Editing a minibinder against a DUF995 domain-containing protein

The target was a DUF995 domain-containing protein from Rhodospirillales.

Target sequence: MYRLAFAVTLGLSALLQSPSGGHADEKLTAAEIQTLLEDRTALGNWRGTETRQYFEASGATVYLEKGGAPDEGKWKVDTAKNQYCSRWRRGGWACYDVETDGATYYWVTPGDDYRSPFTITDGRQMGF

Starting binder: SRLAELDAAAEAFVEAMEASGLLSKRSSGDEDAFKRRFARQFRRWVDRYQRRHRERFSPPDYDSLFSLVYERLLALQ

This is the structural model for those sequences.
Amino acid sequence: MYRLAFAVTLGLSALLQSPSGGHADEKLTAAEIQTLLEDRTALGNWRGTETRQYFEASGATVYLEKGGAPDEGKWKVDTAKNQYCSRWRRGGWACYDVETDGATYYWVTPGDDYRSPFTITDGRQMGF
Amino acid sequence: SRLAELDAAAEAFVEAMEASGLLSKRSSGDEDAFKRRFARQFRRWVDRYQRRHRERFSPPDYDSLFSLVYERLLALQ
């Protein structure tokens, strides 16, 4: 009669996931921002209106509010500052930090506490 | 046109910034500190401008206005 009981405890992942009180948002690196946005559409809300913005690998971008006309611009990442930057029909580049709490991403204006939330979907999803 | 509206708003903000004395504070030599102070005031001014003129600026409009006004302020040095 054999009693071959070898208990292998594989619960070590729980130690890596021990939560502390409060959850600090993380700032994305330039590489993380590039991977997040390239060939994807950000879904947001601006003053109660649904919005979409698509980011081409070429550096082109299109912004659209529900019921509005598209606005076309350029985007890039700044590797020195780890920021997202955009440029539209007027002026130069405007740059933002991108932060996340794990489920939602935020455009963060440096020097201002205002944060604009967005989520991400694959490909060009500009329909409402 | 939208471009004319953005240009008019930018001119109004530059004039307000000159009147406020913010430009004289820039002589401290810390451009990052100046840009942060500018960014804080800019959002408040755009919100007031929108209410007064019954304008609605999108995030691309905000980006355009921010860079346009900031570039004009730098040129006044």

All structures and outcomes here were computed rather than measured, and real binding may differ.

The first candidate made four edits to the starting binder: Arg43Tyr, Asp47Tyr, Gln50Trp and Leu68Thr. Arg43 had paired with target Asp112 and rested on Tyr114, Asp47 had paired with target Arg47, and the other two had made only marginal contact. The predicted outcome for binding was a large decline. No reliable pose emerged, so the removal of salt bridges was only a possible cause. The starting binder remained the parent, the best design so far and the basis for further edits.

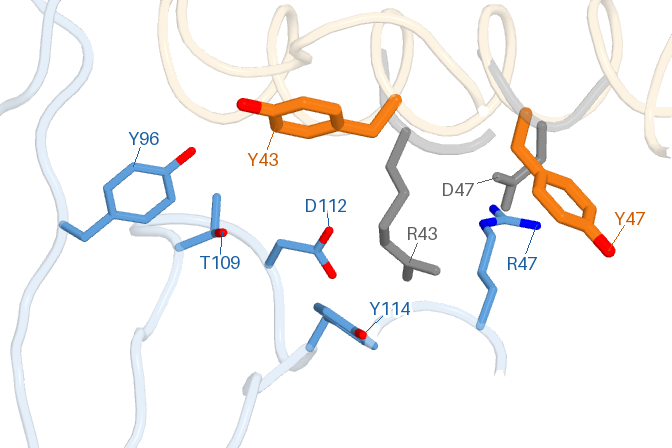
Arg43Tyr and Asp47Tyr are overlaid on the parent's pose near target Arg47 and Asp112, with old side chains gray, new ones orange and target residues blue. Each close-up shows one of several predicted models, with close polar atoms joined by dashes; some don't hold up in repeat predictions, and the text doesn't count them.

Arg43Tyr was then combined with Pro60Phe, Asp63Ile and Glu71His. Binder Pro60 had sat against target Tyr63, Asp71 and Trp88, Asp63 had hydrogen-bonded to target Ser86, Trp88 and Tyr96, and Glu71 had grazed target Gly92. Introducing these edits gave a steep fall in predicted binding. This binder could not be placed with confidence, and no single edit could be blamed.

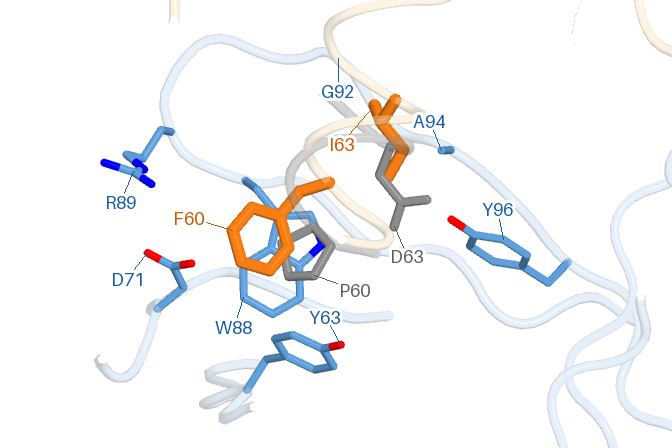
Asp63Ile and Pro60Phe are shown with target Tyr63, Trp88 and Tyr96.

Ser67Tyr replaced a helix 3 serine that lay against target Gly91 and Gly92 and hydrogen-bonded to the latter's backbone. The variant was predicted to bind worse. Tyrosine still touched the glycines but lost the bond, the pose shifted, and binder Ser64 let go of target Arg90. The ring was probably too bulky for so close an approach to the backbone.

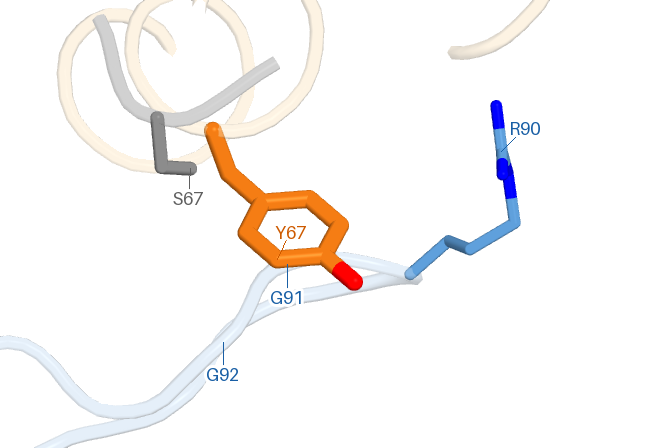
Ser67Tyr is shown beside target Arg90, Gly91 and Gly92, with the parent overlaid on the new pose.

Leu3His, Leu6Arg, Ala39Leu and Arg56Glu came together. Leu3 had leaned on target Arg90, Arg56 had formed a salt bridge with target Glu65, and the others had scarcely reached the target. Predicted affinity was severely compromised, with no dependable pose. Placing like charges near target Glu65 and Arg90 may have contributed.

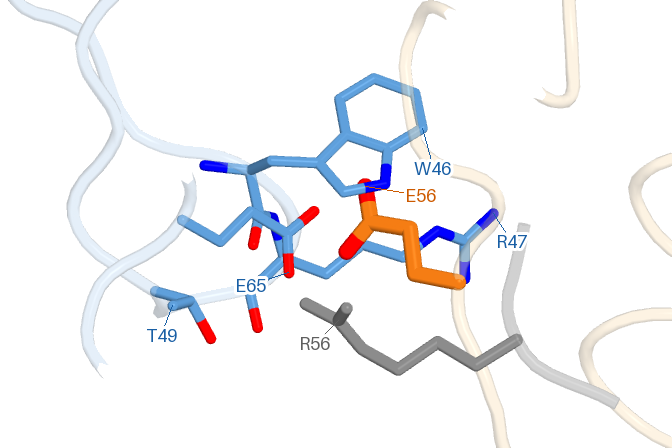
Arg56Glu is overlaid on the parent's pose near target Arg47 and Glu65.

Glu5Arg reversed a charge on helix 1, at a position with no lasting target contact. Once it was made, the modelled interaction was greatly strengthened, and this candidate became the parent. Arg5 made no lasting contact either, but binder Arg2 gained a salt bridge to target Asp71. Perhaps Glu5, one helical turn away, had been holding Arg2 back.

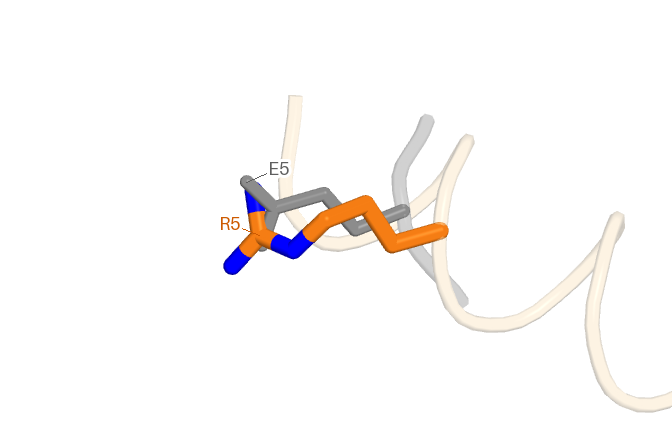
Glu5Arg is shown with no target residue close enough to draw.

Arg56Leu changed only the binder loop arginine that paired with target Glu65. The expected outcome for binding was a large decline. Leucine settled against target Arg47, while binder Tyr62 lost contact with target Trp46. Nonpolar packing apparently could not replace the charge pair.

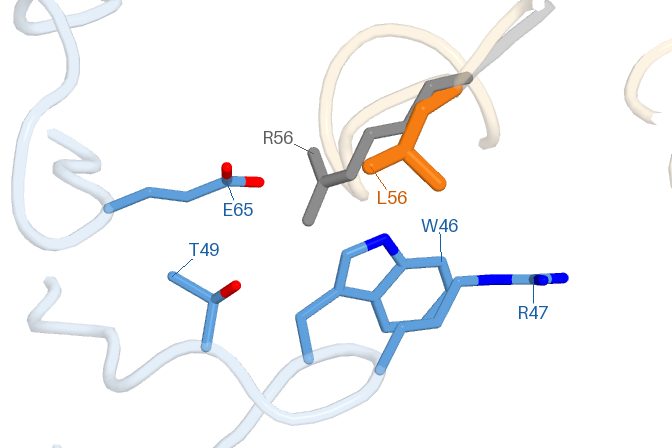
Arg56Leu is shown with target Trp46, Arg47 and Glu65.

Ala39Arg lengthened a helix 2 residue that had brushed target Thr109, Pro110 and Asp112. Introducing it brought a decline in predicted binding. The arginine lay against Thr109 without forming a salt bridge, and binder Arg43 lost its packing against target Asp112, suggesting that the new side chain disturbed its neighbor.

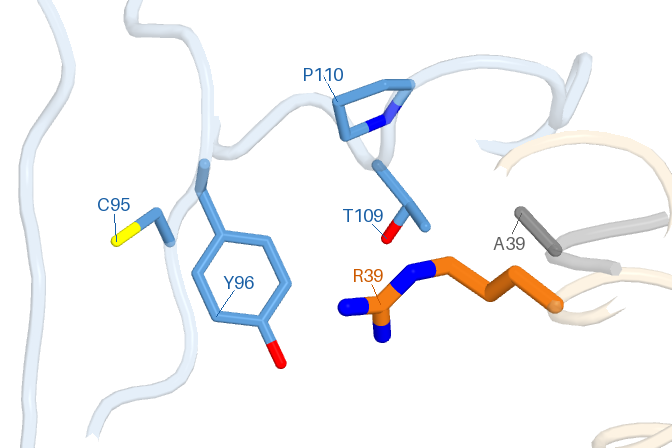
Ala39Arg is shown with target Thr109 and Pro110.

Pro59Met altered a helix 3 residue that rested on target Trp46 and Tyr63. The variant was predicted to bind better and became the parent, keeping Glu5Arg. Methionine held those contacts and also reached target Tyr96 and Trp107, although binder Tyr62 lost a hydrogen bond to target Arg47. The long, flexible, nonpolar chain probably filled this aromatic pocket more completely.

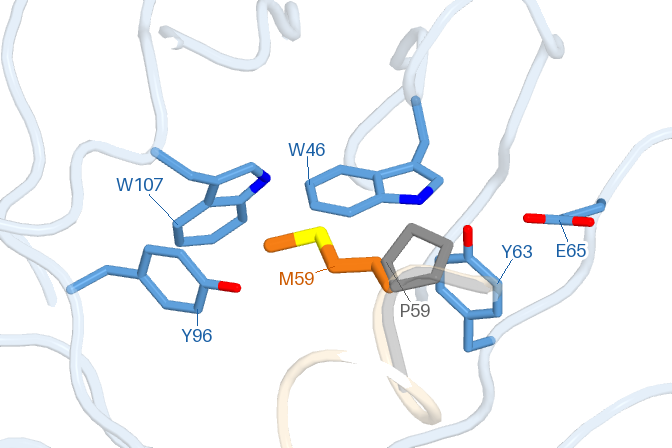
Pro59Met is shown among target Trp46, Tyr63, Tyr96 and Trp107.

Asp47Ile removed the helix 2 carboxylate that paired with target Arg47. Computed affinity was badly compromised. Isoleucine found no steady partner, which suggested that the salt bridge was an important anchor.

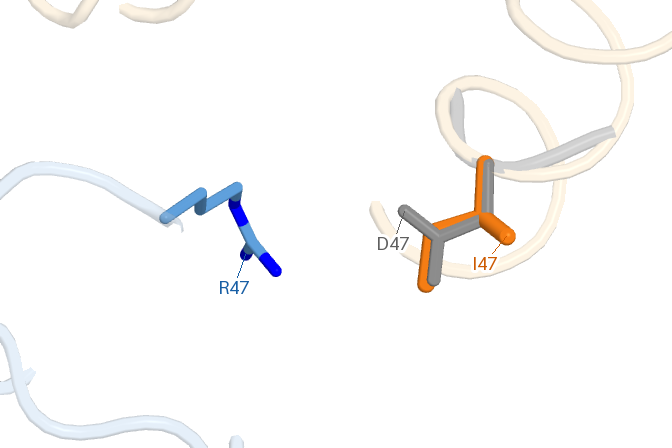
Asp47Ile is shown with target Arg47.

Ala16Glu, Lys25Leu, Ser27Glu and Arg36Ala formed one candidate. Of the old residues, only Arg36 had consistently touched the target, at Pro110 and Gly111. Once these edits were made, the modelled interaction was strengthened, and all four passed into the parent. Ala36 only skimmed that loop, while binder Arg40 gained a hydrogen bond to the backbone of target Gly111. Trimming one arginine may have made room for another, but no edit was tested alone.

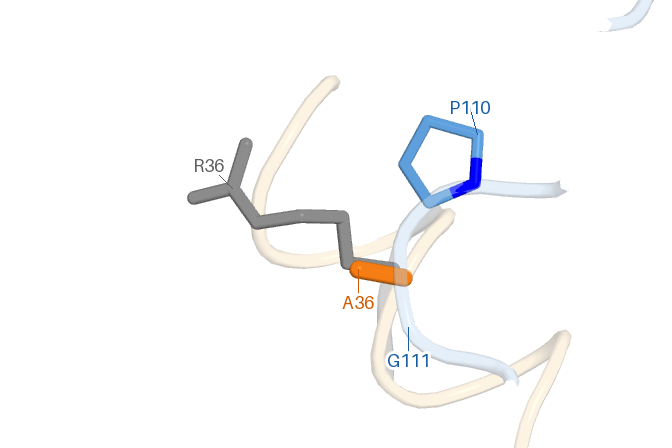
Arg36Ala is shown with target Pro110 and Gly111.

The binder next received Asp32Tyr, Arg56Met, Met59Tyr and Ser67Gln. Asp32 and Arg56 had paired with target Lys81 and Glu65 respectively, Met59 had occupied the aromatic pocket, and Ser67 had bonded to target Gly92. The predicted outcome was a large decline in binding. Tyr59 hydrogen-bonded to target Tyr96 but missed Trp107, and the salt bridges and the Gly92 bond disappeared. Any of these losses could have mattered.

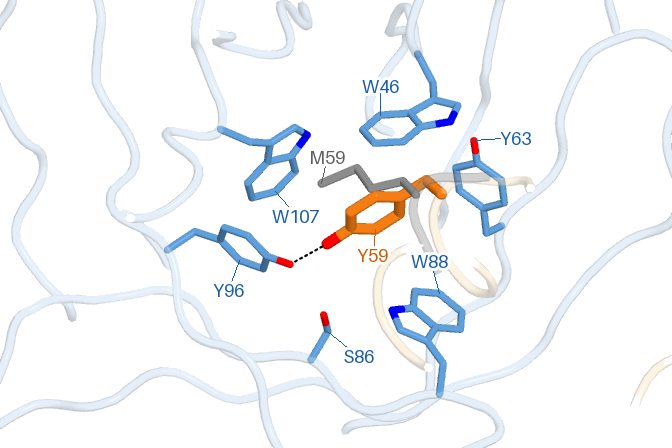
Met59Tyr is shown with target Trp46, Tyr63, Trp88 and Tyr96.

Met59Pro restored the original residue where methionine had touched target Trp46, Tyr63, Tyr96 and Trp107. Introducing it produced a sharp drop in expected binding. The pose moved, and proline fell short of Tyr96 and Trp107, supporting the idea that methionine's reach mattered.

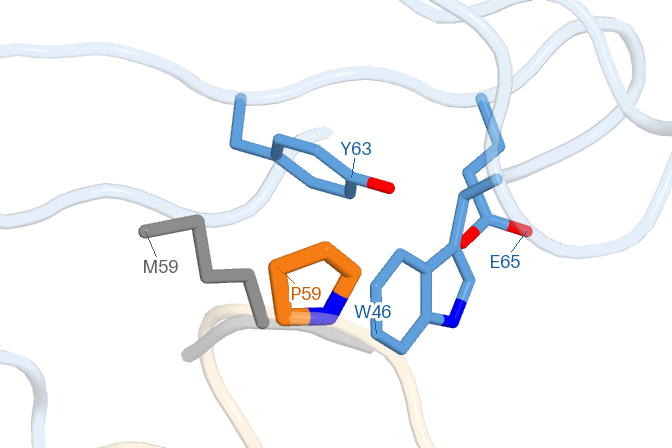
Met59Pro is shown near target Trp46 and Tyr63, with the parent overlaid on the new pose.

Leu68Tyr changed a helix 3 leucine that lay against target Gly91. The variant was predicted to bind about as well, and the parent was kept. Tyrosine only grazed target Arg90, so the leucine's contact seemed to contribute little.

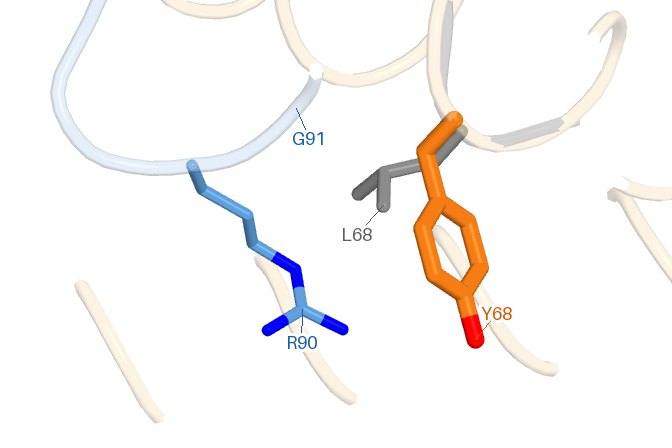
Leu68Tyr is shown with target Arg90 and Gly91.

Leu6Ala shortened a helix 1 residue that had hardly touched target Arg90. Predicted affinity was compromised. Alanine made no stable contact, and binder Arg2 lost its salt bridge to target Asp71. The leucine may have helped indirectly, by positioning its helix.

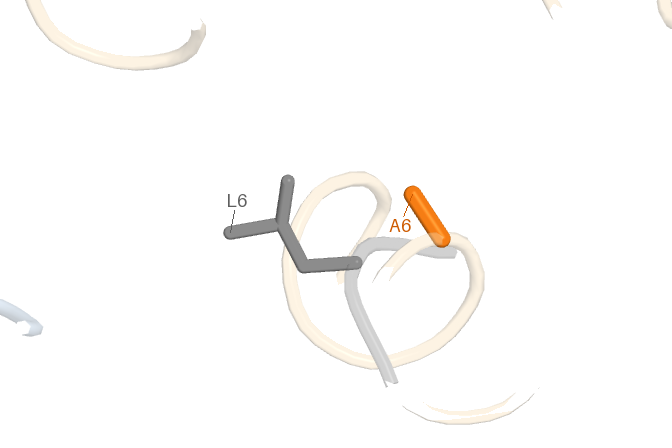
Leu6Ala is shown with the parent overlaid on the new pose and no target residue close enough to draw.

Leu3Phe, Leu6Val, Pro60Ala and Asp63Met were tried together. The leucines had been near target Arg90, Pro60 had touched target Tyr63, Asp71 and Trp88, and Asp63 had hydrogen-bonded to target Ser86 and Tyr96. With these edits made, the modelled interaction was undermined. Ala60 kept proline's partners and Phe3 added target Arg89, but Met63 offered only packing, and binder Asp47 lost its salt bridge. The polar losses plausibly outweighed the added packing.

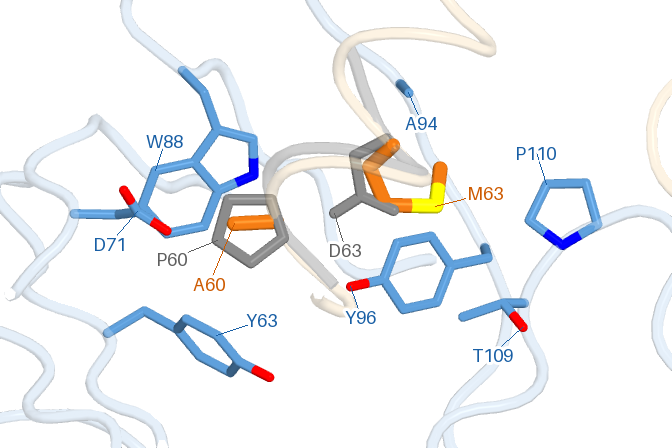
Asp63Met and Pro60Ala are shown with target Tyr63, Trp88, Tyr96 and Thr109.

Helix 2 was then edited with Asp32Asn, Ala36Glu, Arg43Lys and Asp47Asn. Asp32, Arg43 and Asp47 had paired with target Lys81, Asp112 and Arg47 respectively, while Ala36 had skimmed target Pro110 and Gly111. The computed outcome for binding was a large decline. Lys43 paired with target Asp112 and Asp113, and Glu36 packed against the loop, but binder Arg40 lost its bond to target Gly111. The neutral asparagines could not keep the salt bridges, which, as with Asp47Ile, pointed to a need for negative charge.

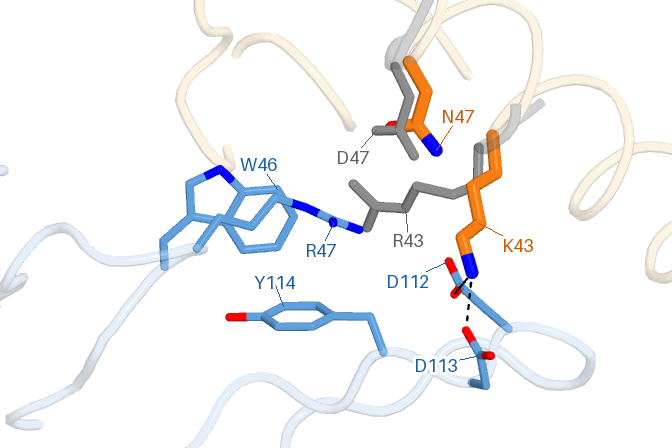
Arg43Lys and Asp47Asn are shown with target Arg47, Asp112 and Asp113.

Met59Trp put an indole ring in place of the methionine among target Trp46, Tyr63, Tyr96 and Trp107. The variant was predicted to bind much worse. Tryptophan kept these partners and added a hydrogen bond to Tyr96, so the contacts did not explain the result. A large, rigid ring may have fitted with more strain.

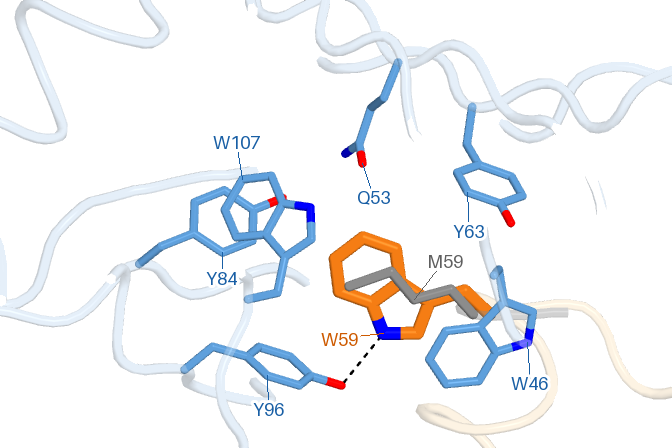
Met59Trp is shown among target Trp46, Tyr63, Tyr96 and Trp107.

Tyr62Met replaced a helix 3 ring that rested on target Trp46. Expected affinity was severely compromised. Methionine still touched Trp46, leaving the cause unclear, though a flat aromatic ring may have matched the tryptophan better.

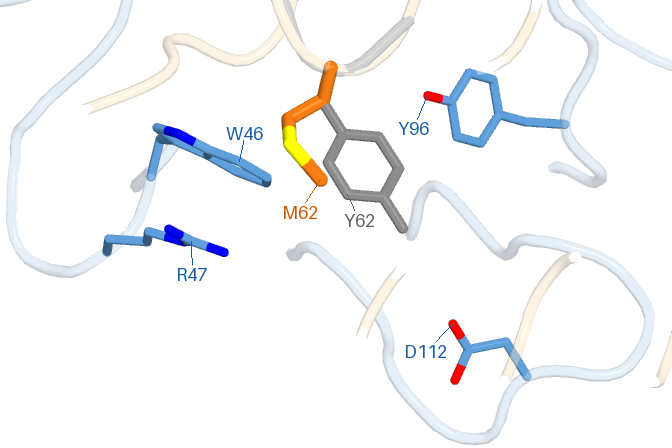
Tyr62Met is shown with target Trp46, Arg47 and Tyr96.

The best design overall carried Glu5Arg, Ala16Glu, Lys25Leu, Ser27Glu, Arg36Ala and Pro59Met. It was predicted to bind far better than the starting binder, with a confidently modelled interface.

Final binder: SRLARLDAAAEAFVEEMEASGLLSLRESGDEDAFKARFARQFRRWVDRYQRRHRERFSMPDYDSLFSLVYERLLALQ

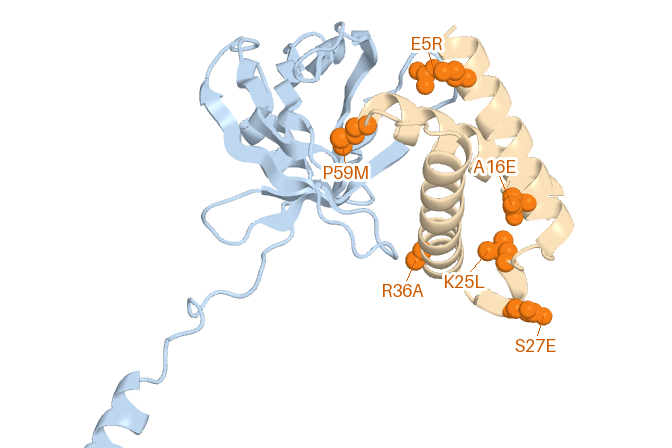
The final complex is shown with the target pale blue, the binder pale orange and side chains that differ from the start as orange spheres.

The predictions favored a binder whose helix 3 covered the target's aromatic patch, with flexible methionine at position 59 and tyrosine at 62. They preferred a small hydrogen-bonding serine at 67 beside the target's glycines and, less certainly, aspartate at 63, which was never edited alone. Around this core they favored complementary charges, most clearly binder Asp47 with target Arg47 and binder Arg56 with target Glu65. Binder Arg5 and Leu6 seemed to help indirectly, by supporting the pairing of Arg2 with target Asp71, while position 68 tolerated tyrosine. The predictions argued against neutralizing binder positions 47 or 56, and against proline or a large ring at 59, methionine at 62, bulk at 67 and arginine at 39.